# Minibinder variants against a cyanobacterial Nudix hydrolase

The target was a Nudix hydrolase from Cyanobacteriota.

Target sequence: MGKQRIRPIALGLIEHQGHVFVSQGNDSASGEVFYRFPGGGIDFGESSIDALKREFQEELQADLTNVEYLACLENIFTCHGKSGHELIQLFRCDFVDQGFYDVNKVYTLLEGKDKHNAIWIPIEQIRPEGLNLVPKTCHPYVHASWDKNAT

Starting binder sequence: NKKVKEVQKAIEELYAALQKGQRAIRQELAEKIEKAEKELGGEEQEKRIAELEEEASQKLQELEVAFIRIYNPLKNLEQEYKAQ

None of these binders was made or assayed; all structures and outcomes are computed predictions.

## 1. E53K

With E53K in the binder's second helix, predicted binding went up. E53 had only grazed target S28, whereas K53 lay against target loop residues A29 and S30 and hydrogen-bonded to the A29 backbone. The longer, hydrogen-donating lysine may have suited this loop better. Binder Q19 and R26 also gained contacts, while S57 lost a hydrogen bond. This variant became the working design.

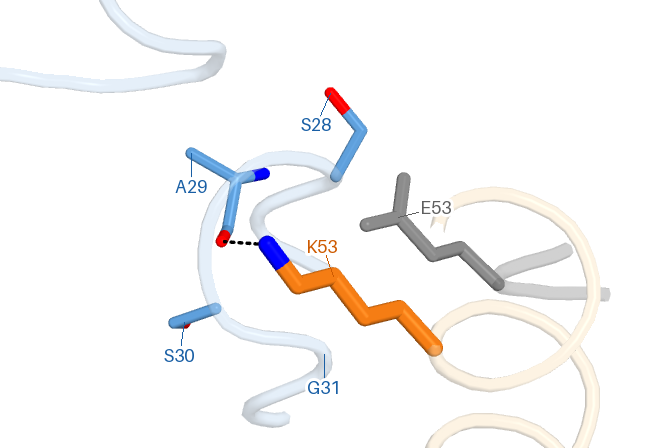
E53K beside target S28, A29, S30 and G31, with the old side chain gray, the new one orange and target residues blue. Throughout, dashed lines are the polar contacts of just the one model drawn; the discussion ignores those that don't recur across predictions.

## 2. N72H

Predicted affinity was severely compromised by N72H. N72, in helix 2, had hydrogen-bonded to target H19 and N104. Histidine kept the H19 bond, lost the N104 bond and pressed against target H19, V103 and N104. Despite the added packing, the ring may have fitted poorly where a small amide had sat. N72 stayed.

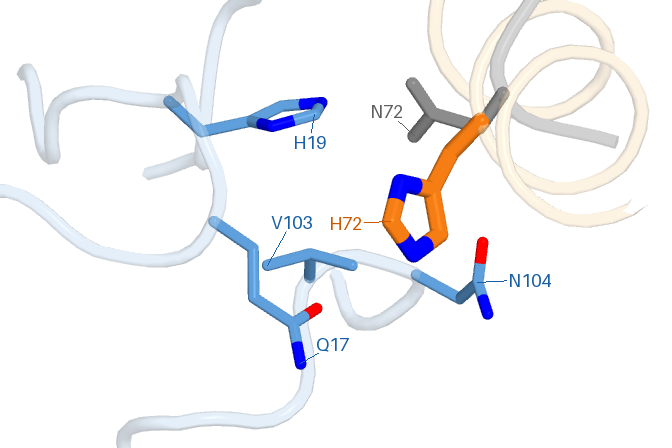
N72H beside target Q17, H19, V103 and N104.

## 3. E64L and N72Y

The E64L/N72Y variant was predicted to bind far less strongly and was dropped. It could not be placed reliably on the target, so its contacts were unknown. The mutations replaced helix 2 side chains that had hydrogen-bonded to target Y35 (from E64) and to target H19 and N104 (from N72), but their effects could not be separated.

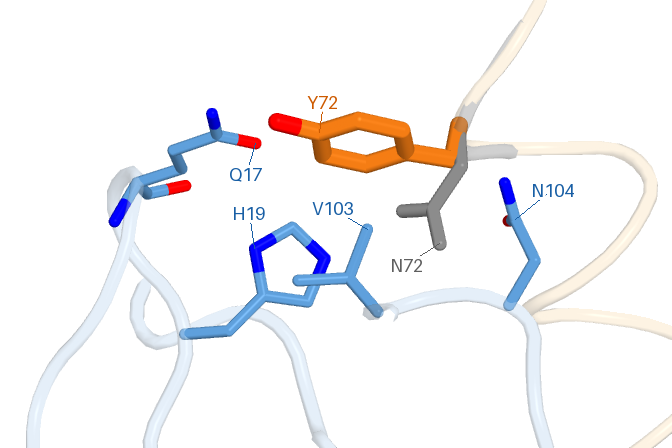
N72Y laid onto the earlier design's pose, near target H19, V103 and N104.

## 4. Q19R

Q19R seemed not to matter for predicted binding. In helix 1, Q19 had rested against target E129 and hydrogen-bonded to it. Arginine kept the packing and formed a salt bridge instead. Charged groups are costly to strip of water, which may have offset the attraction. The mutation was not kept.

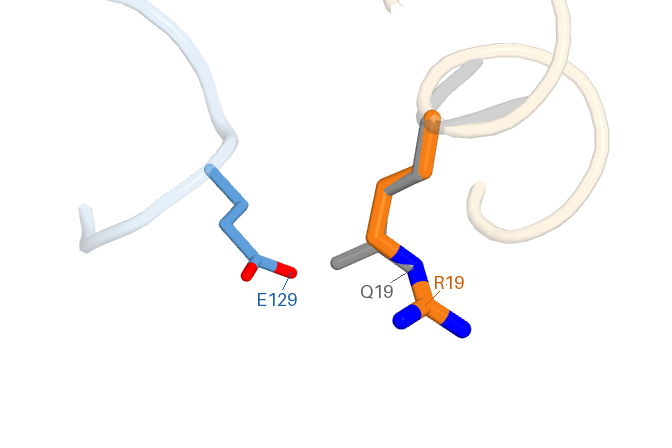
Q19R beside target E129.

## 5. Q19Y

Next came Q19Y, which badly hurt modelled binding. Tyrosine still touched target E129, but its hydrogen bond went to target R127. The contacts did not explain so large a drop, although a rigid ring may have been harder to accommodate than flexible glutamine or arginine. The working design was unchanged.

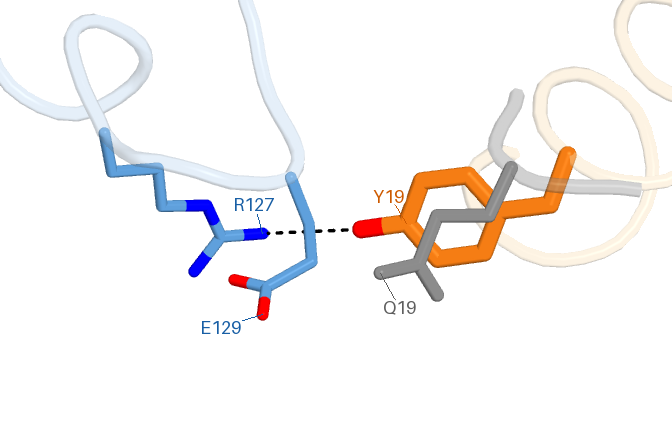
Q19Y beside target R127 and E129.

## 6. I68Y

When I68Y was made, predicted binding fell sharply. I68, in helix 2, had nestled against the hydrophobic target residues I121, P122 and L131. Tyrosine also reached target I119 and Q125, but binder Y15 and Q19 lost their hold on target R127 and E129. The extra bulk may have pushed helix 1 away from that loop. I68 was retained.

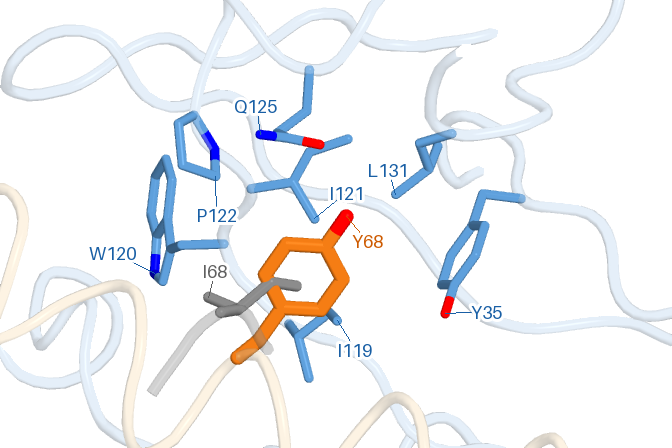
I68Y among target I119, I121, P122, Q125 and L131.

## 7. Q19V

Predicted affinity improved with Q19V. Valine gave up glutamine's hydrogen bond to target E129 but still packed against that residue. Together with the arginine and tyrosine results, this suggested that compact packing mattered more here than a polar bond. Q19V joined E53K in the working design.

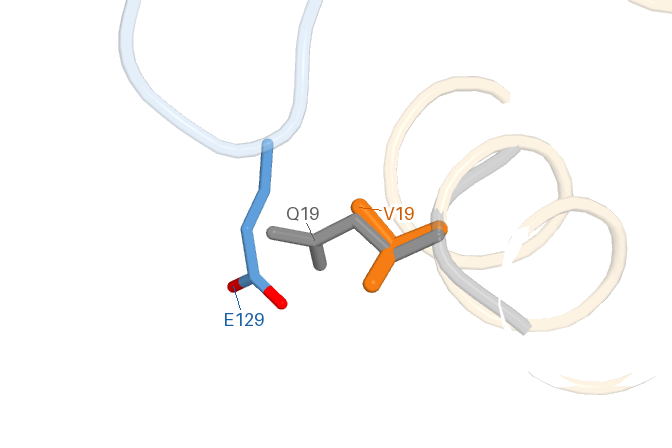
Q19V beside target E129.

## 8. I68V

The I68V variant was expected to bind about as strongly as the working design. The shorter valine kept contact with target P122 but no longer reached I121 or L131, while binder S57 and Y71 gained contacts. The site apparently tolerated a small trim better than a large ring. The mutation was not carried forward.

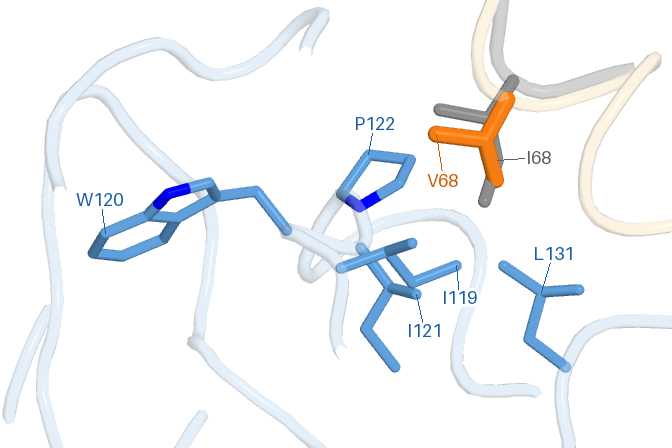
I68V near target I121, P122 and L131.

## 9. R23P

R23P appeared to do great harm to predicted binding. R23 had formed a salt bridge with target E129; proline made no lasting contact, and binder V19 also lost touch with E129. Proline lacks the backbone NH that a helix relies on, so distortion of helix 1 may have compounded the loss of charge. R23 stayed.

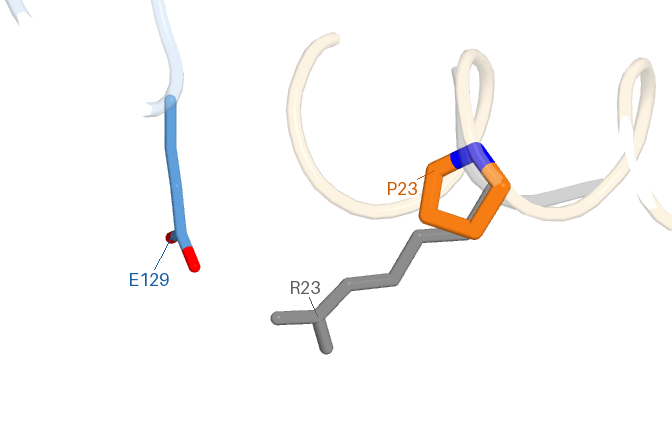
R23P near target E129.

## 10. A56Y

As for A56Y, it left modelled binding essentially unchanged. A56, in helix 2, had just brushed target G31, and tyrosine found no stable partner, so its added surface apparently went unused. Binder Y15 and Q22 lost hydrogen bonds to the target backbone at no evident cost. The working design kept alanine.

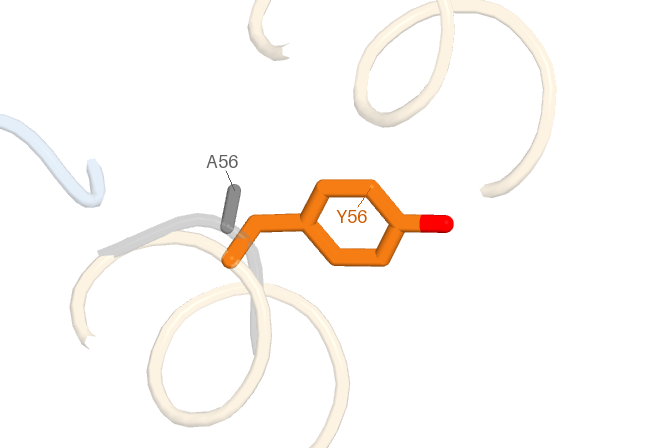
A56Y, with no target residue close enough to be drawn.

## 11. N72L

With N72L, predicted binding went down steeply. In the working design, N72 had hydrogen-bonded to target H19, N104 and the V103 backbone. Leucine touched the same residues but could form none of these bonds. As it is only modestly larger, the result suggested that polarity mattered here as well as size. It was discarded.

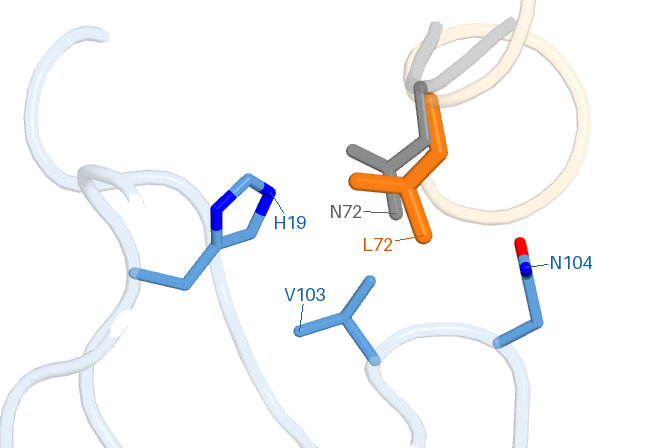
N72L beside target H19, V103 and N104.

## 12. Y15H

Computed affinity was about the same after Y15H. Like tyrosine at this helix 1 position, histidine lay against target R127 and hydrogen-bonded to the backbone of target E129. It added a hydrogen bond to R127 without apparent benefit, hinting that the shared ring packing mattered more. Y15H was not adopted.

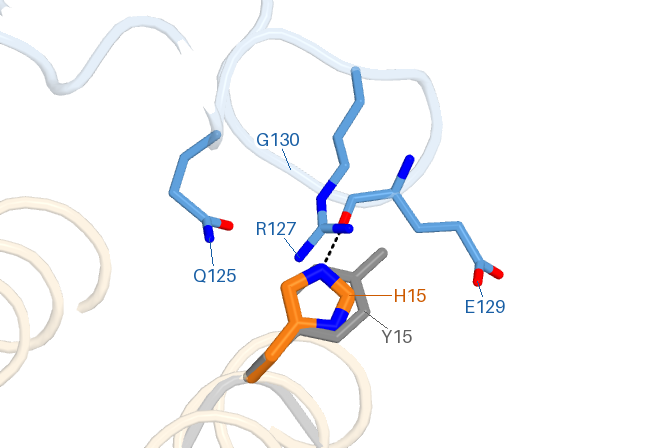
Y15H beside target Q125, R127, E129 and G130.

## 13. N72E and K75Q

The N72E/K75Q variant was predicted to bind much more weakly and was set aside. No trustworthy bound arrangement emerged. K75, in helix 2, had formed a salt bridge with target E124, which neutral glutamine cannot do, and glutamate lacks the hydrogen-donating amide that N72 had presented to target H19, V103 and N104. Either change, or both, could have been responsible.

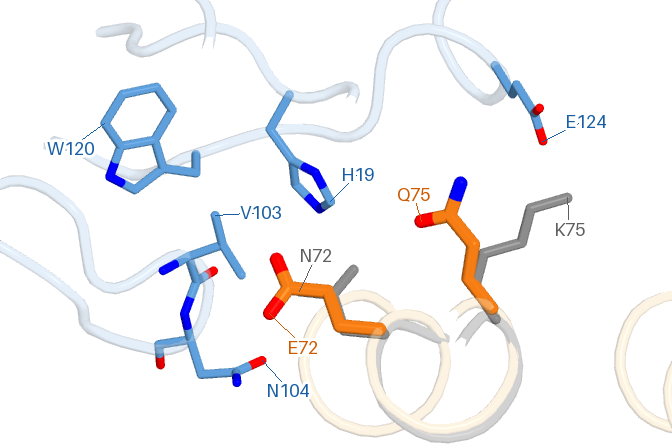
N72E and K75Q laid onto the earlier design's pose, near target H19, V103, N104 and E124.

## 14. Y71I

Y71I seemed to weaken predicted binding. Y71, in helix 2, had covered target P122 and Q125 and hydrogen-bonded to target E124. Isoleucine reached only Q125, and binder I68 also lost contact with P122. A short, branched side chain probably could not span this surface as a ring did. Y71 was retained.

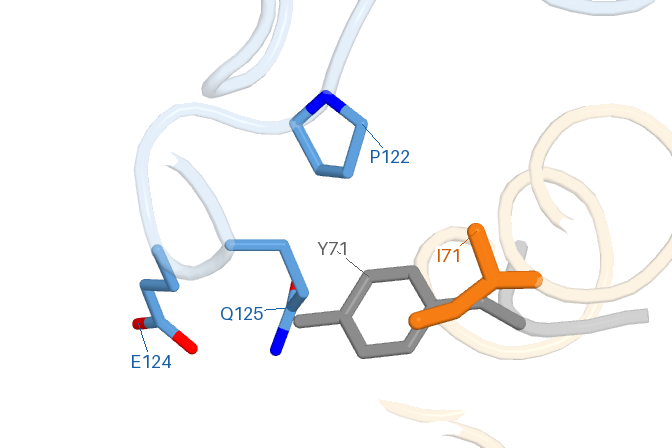
Y71I beside target P122, E124 and Q125.

## 15. Y15N and N72I

The next pair, Y15N and N72I, hurt modelled binding. N15 hydrogen-bonded to target Q125 in place of tyrosine's contacts with target R127 and E129. I72 touched target H19 and V103 without asparagine's hydrogen bonds. Both losses were plausible causes, and neither was tested alone. Neither mutation was kept.

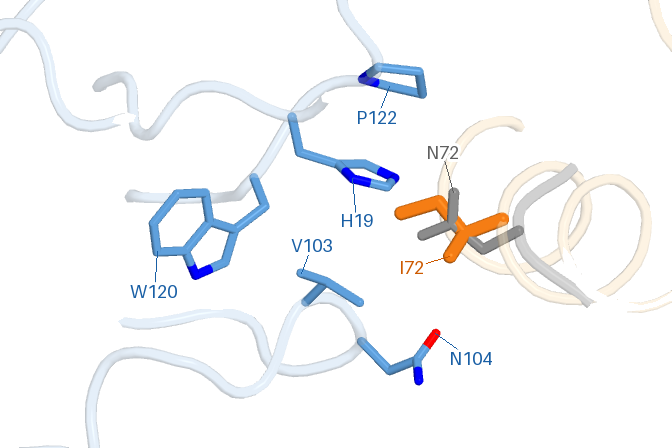
N72I near target H19, V103 and N104.

## 16. E64Q and Y71W

With E64Q and Y71W together, predicted binding stayed put. Q64 preserved glutamate's hydrogen bond to target Y35 and its packing against target L131. W71 lost the hydrogen bond to target E124 but lay across P122, E124 and Q125. Unless opposing effects cancelled, neither the charge at binder position 64 nor the hydroxyl at 71 was essential. The pair was not adopted.

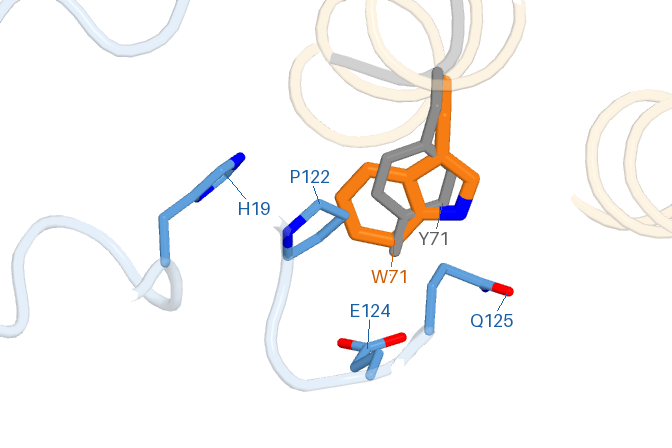
Y71W beside target H19, P122, E124 and Q125.

## 17. Y15F and Q61F

Predicted affinity improved with Y15F and Q61F. F15 lost tyrosine's hydrogen bond to the target E129 backbone but packed along target R127, E129 and G130. In helix 2, Q61 had touched target Q24 and V33, whereas F61 spread over target strand residues Q24, Y35, N117 and I119. Binder S57 also gained hydrogen bonds to the target G31 backbone. Broader aromatic packing probably helped, though neither mutation could be credited alone. Both were kept.

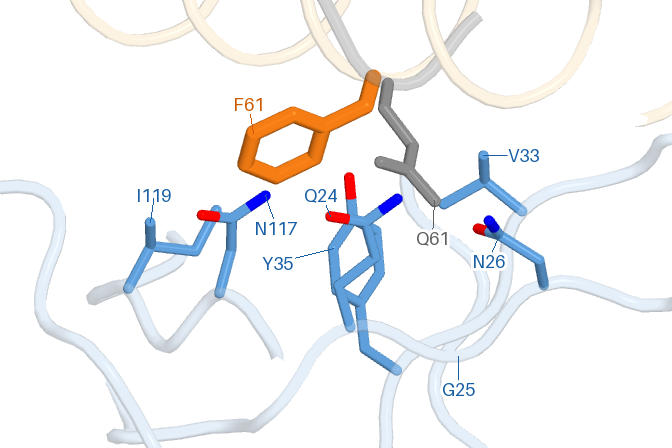
Q61F among target Q24, V33, Y35, N117 and I119.

## The final design and what the target favors

The best design carried Y15F, Q19V, E53K and Q61F. It was predicted to bind far better than the start, with a confidently modelled interface.

Final binder sequence: NKKVKEVQKAIEELFAALVKGQRAIRQELAEKIEKAEKELGGEEQEKRIAELKEEASQKLFELEVAFIRIYNPLKNLEQEYKAQ

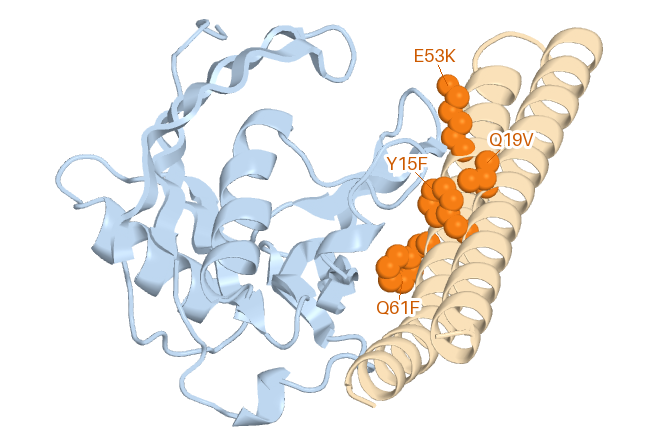
The final complex, with the target pale blue, the binder pale orange and side chains that differ from the start shown as orange spheres.

Along binder helix 2, the predictions favored isoleucine or valine at 68 and an aromatic ring at 71, both against target P122. Asparagine at 72, facing target H19, was the most consistent preference, since every variant that replaced it fared worse. Lysine at 53 suited the target loop around A29. The best design also had phenylalanine at 61 over the target strands, a hydrogen-bonding residue at 64 for target Y35 and lysine at 75 for target E124, although these positions were only changed alongside others.

On binder helix 1, the predictions favored a ring at 15, compact valine at 19 and arginine at 23, all facing the target loop from R127 to G130. They argued against tyrosine at 19 or 68, proline at 23 and isoleucine at 71. Extra contacts alone did not ensure stronger predicted binding; a side chain's size and polarity apparently had to suit its site.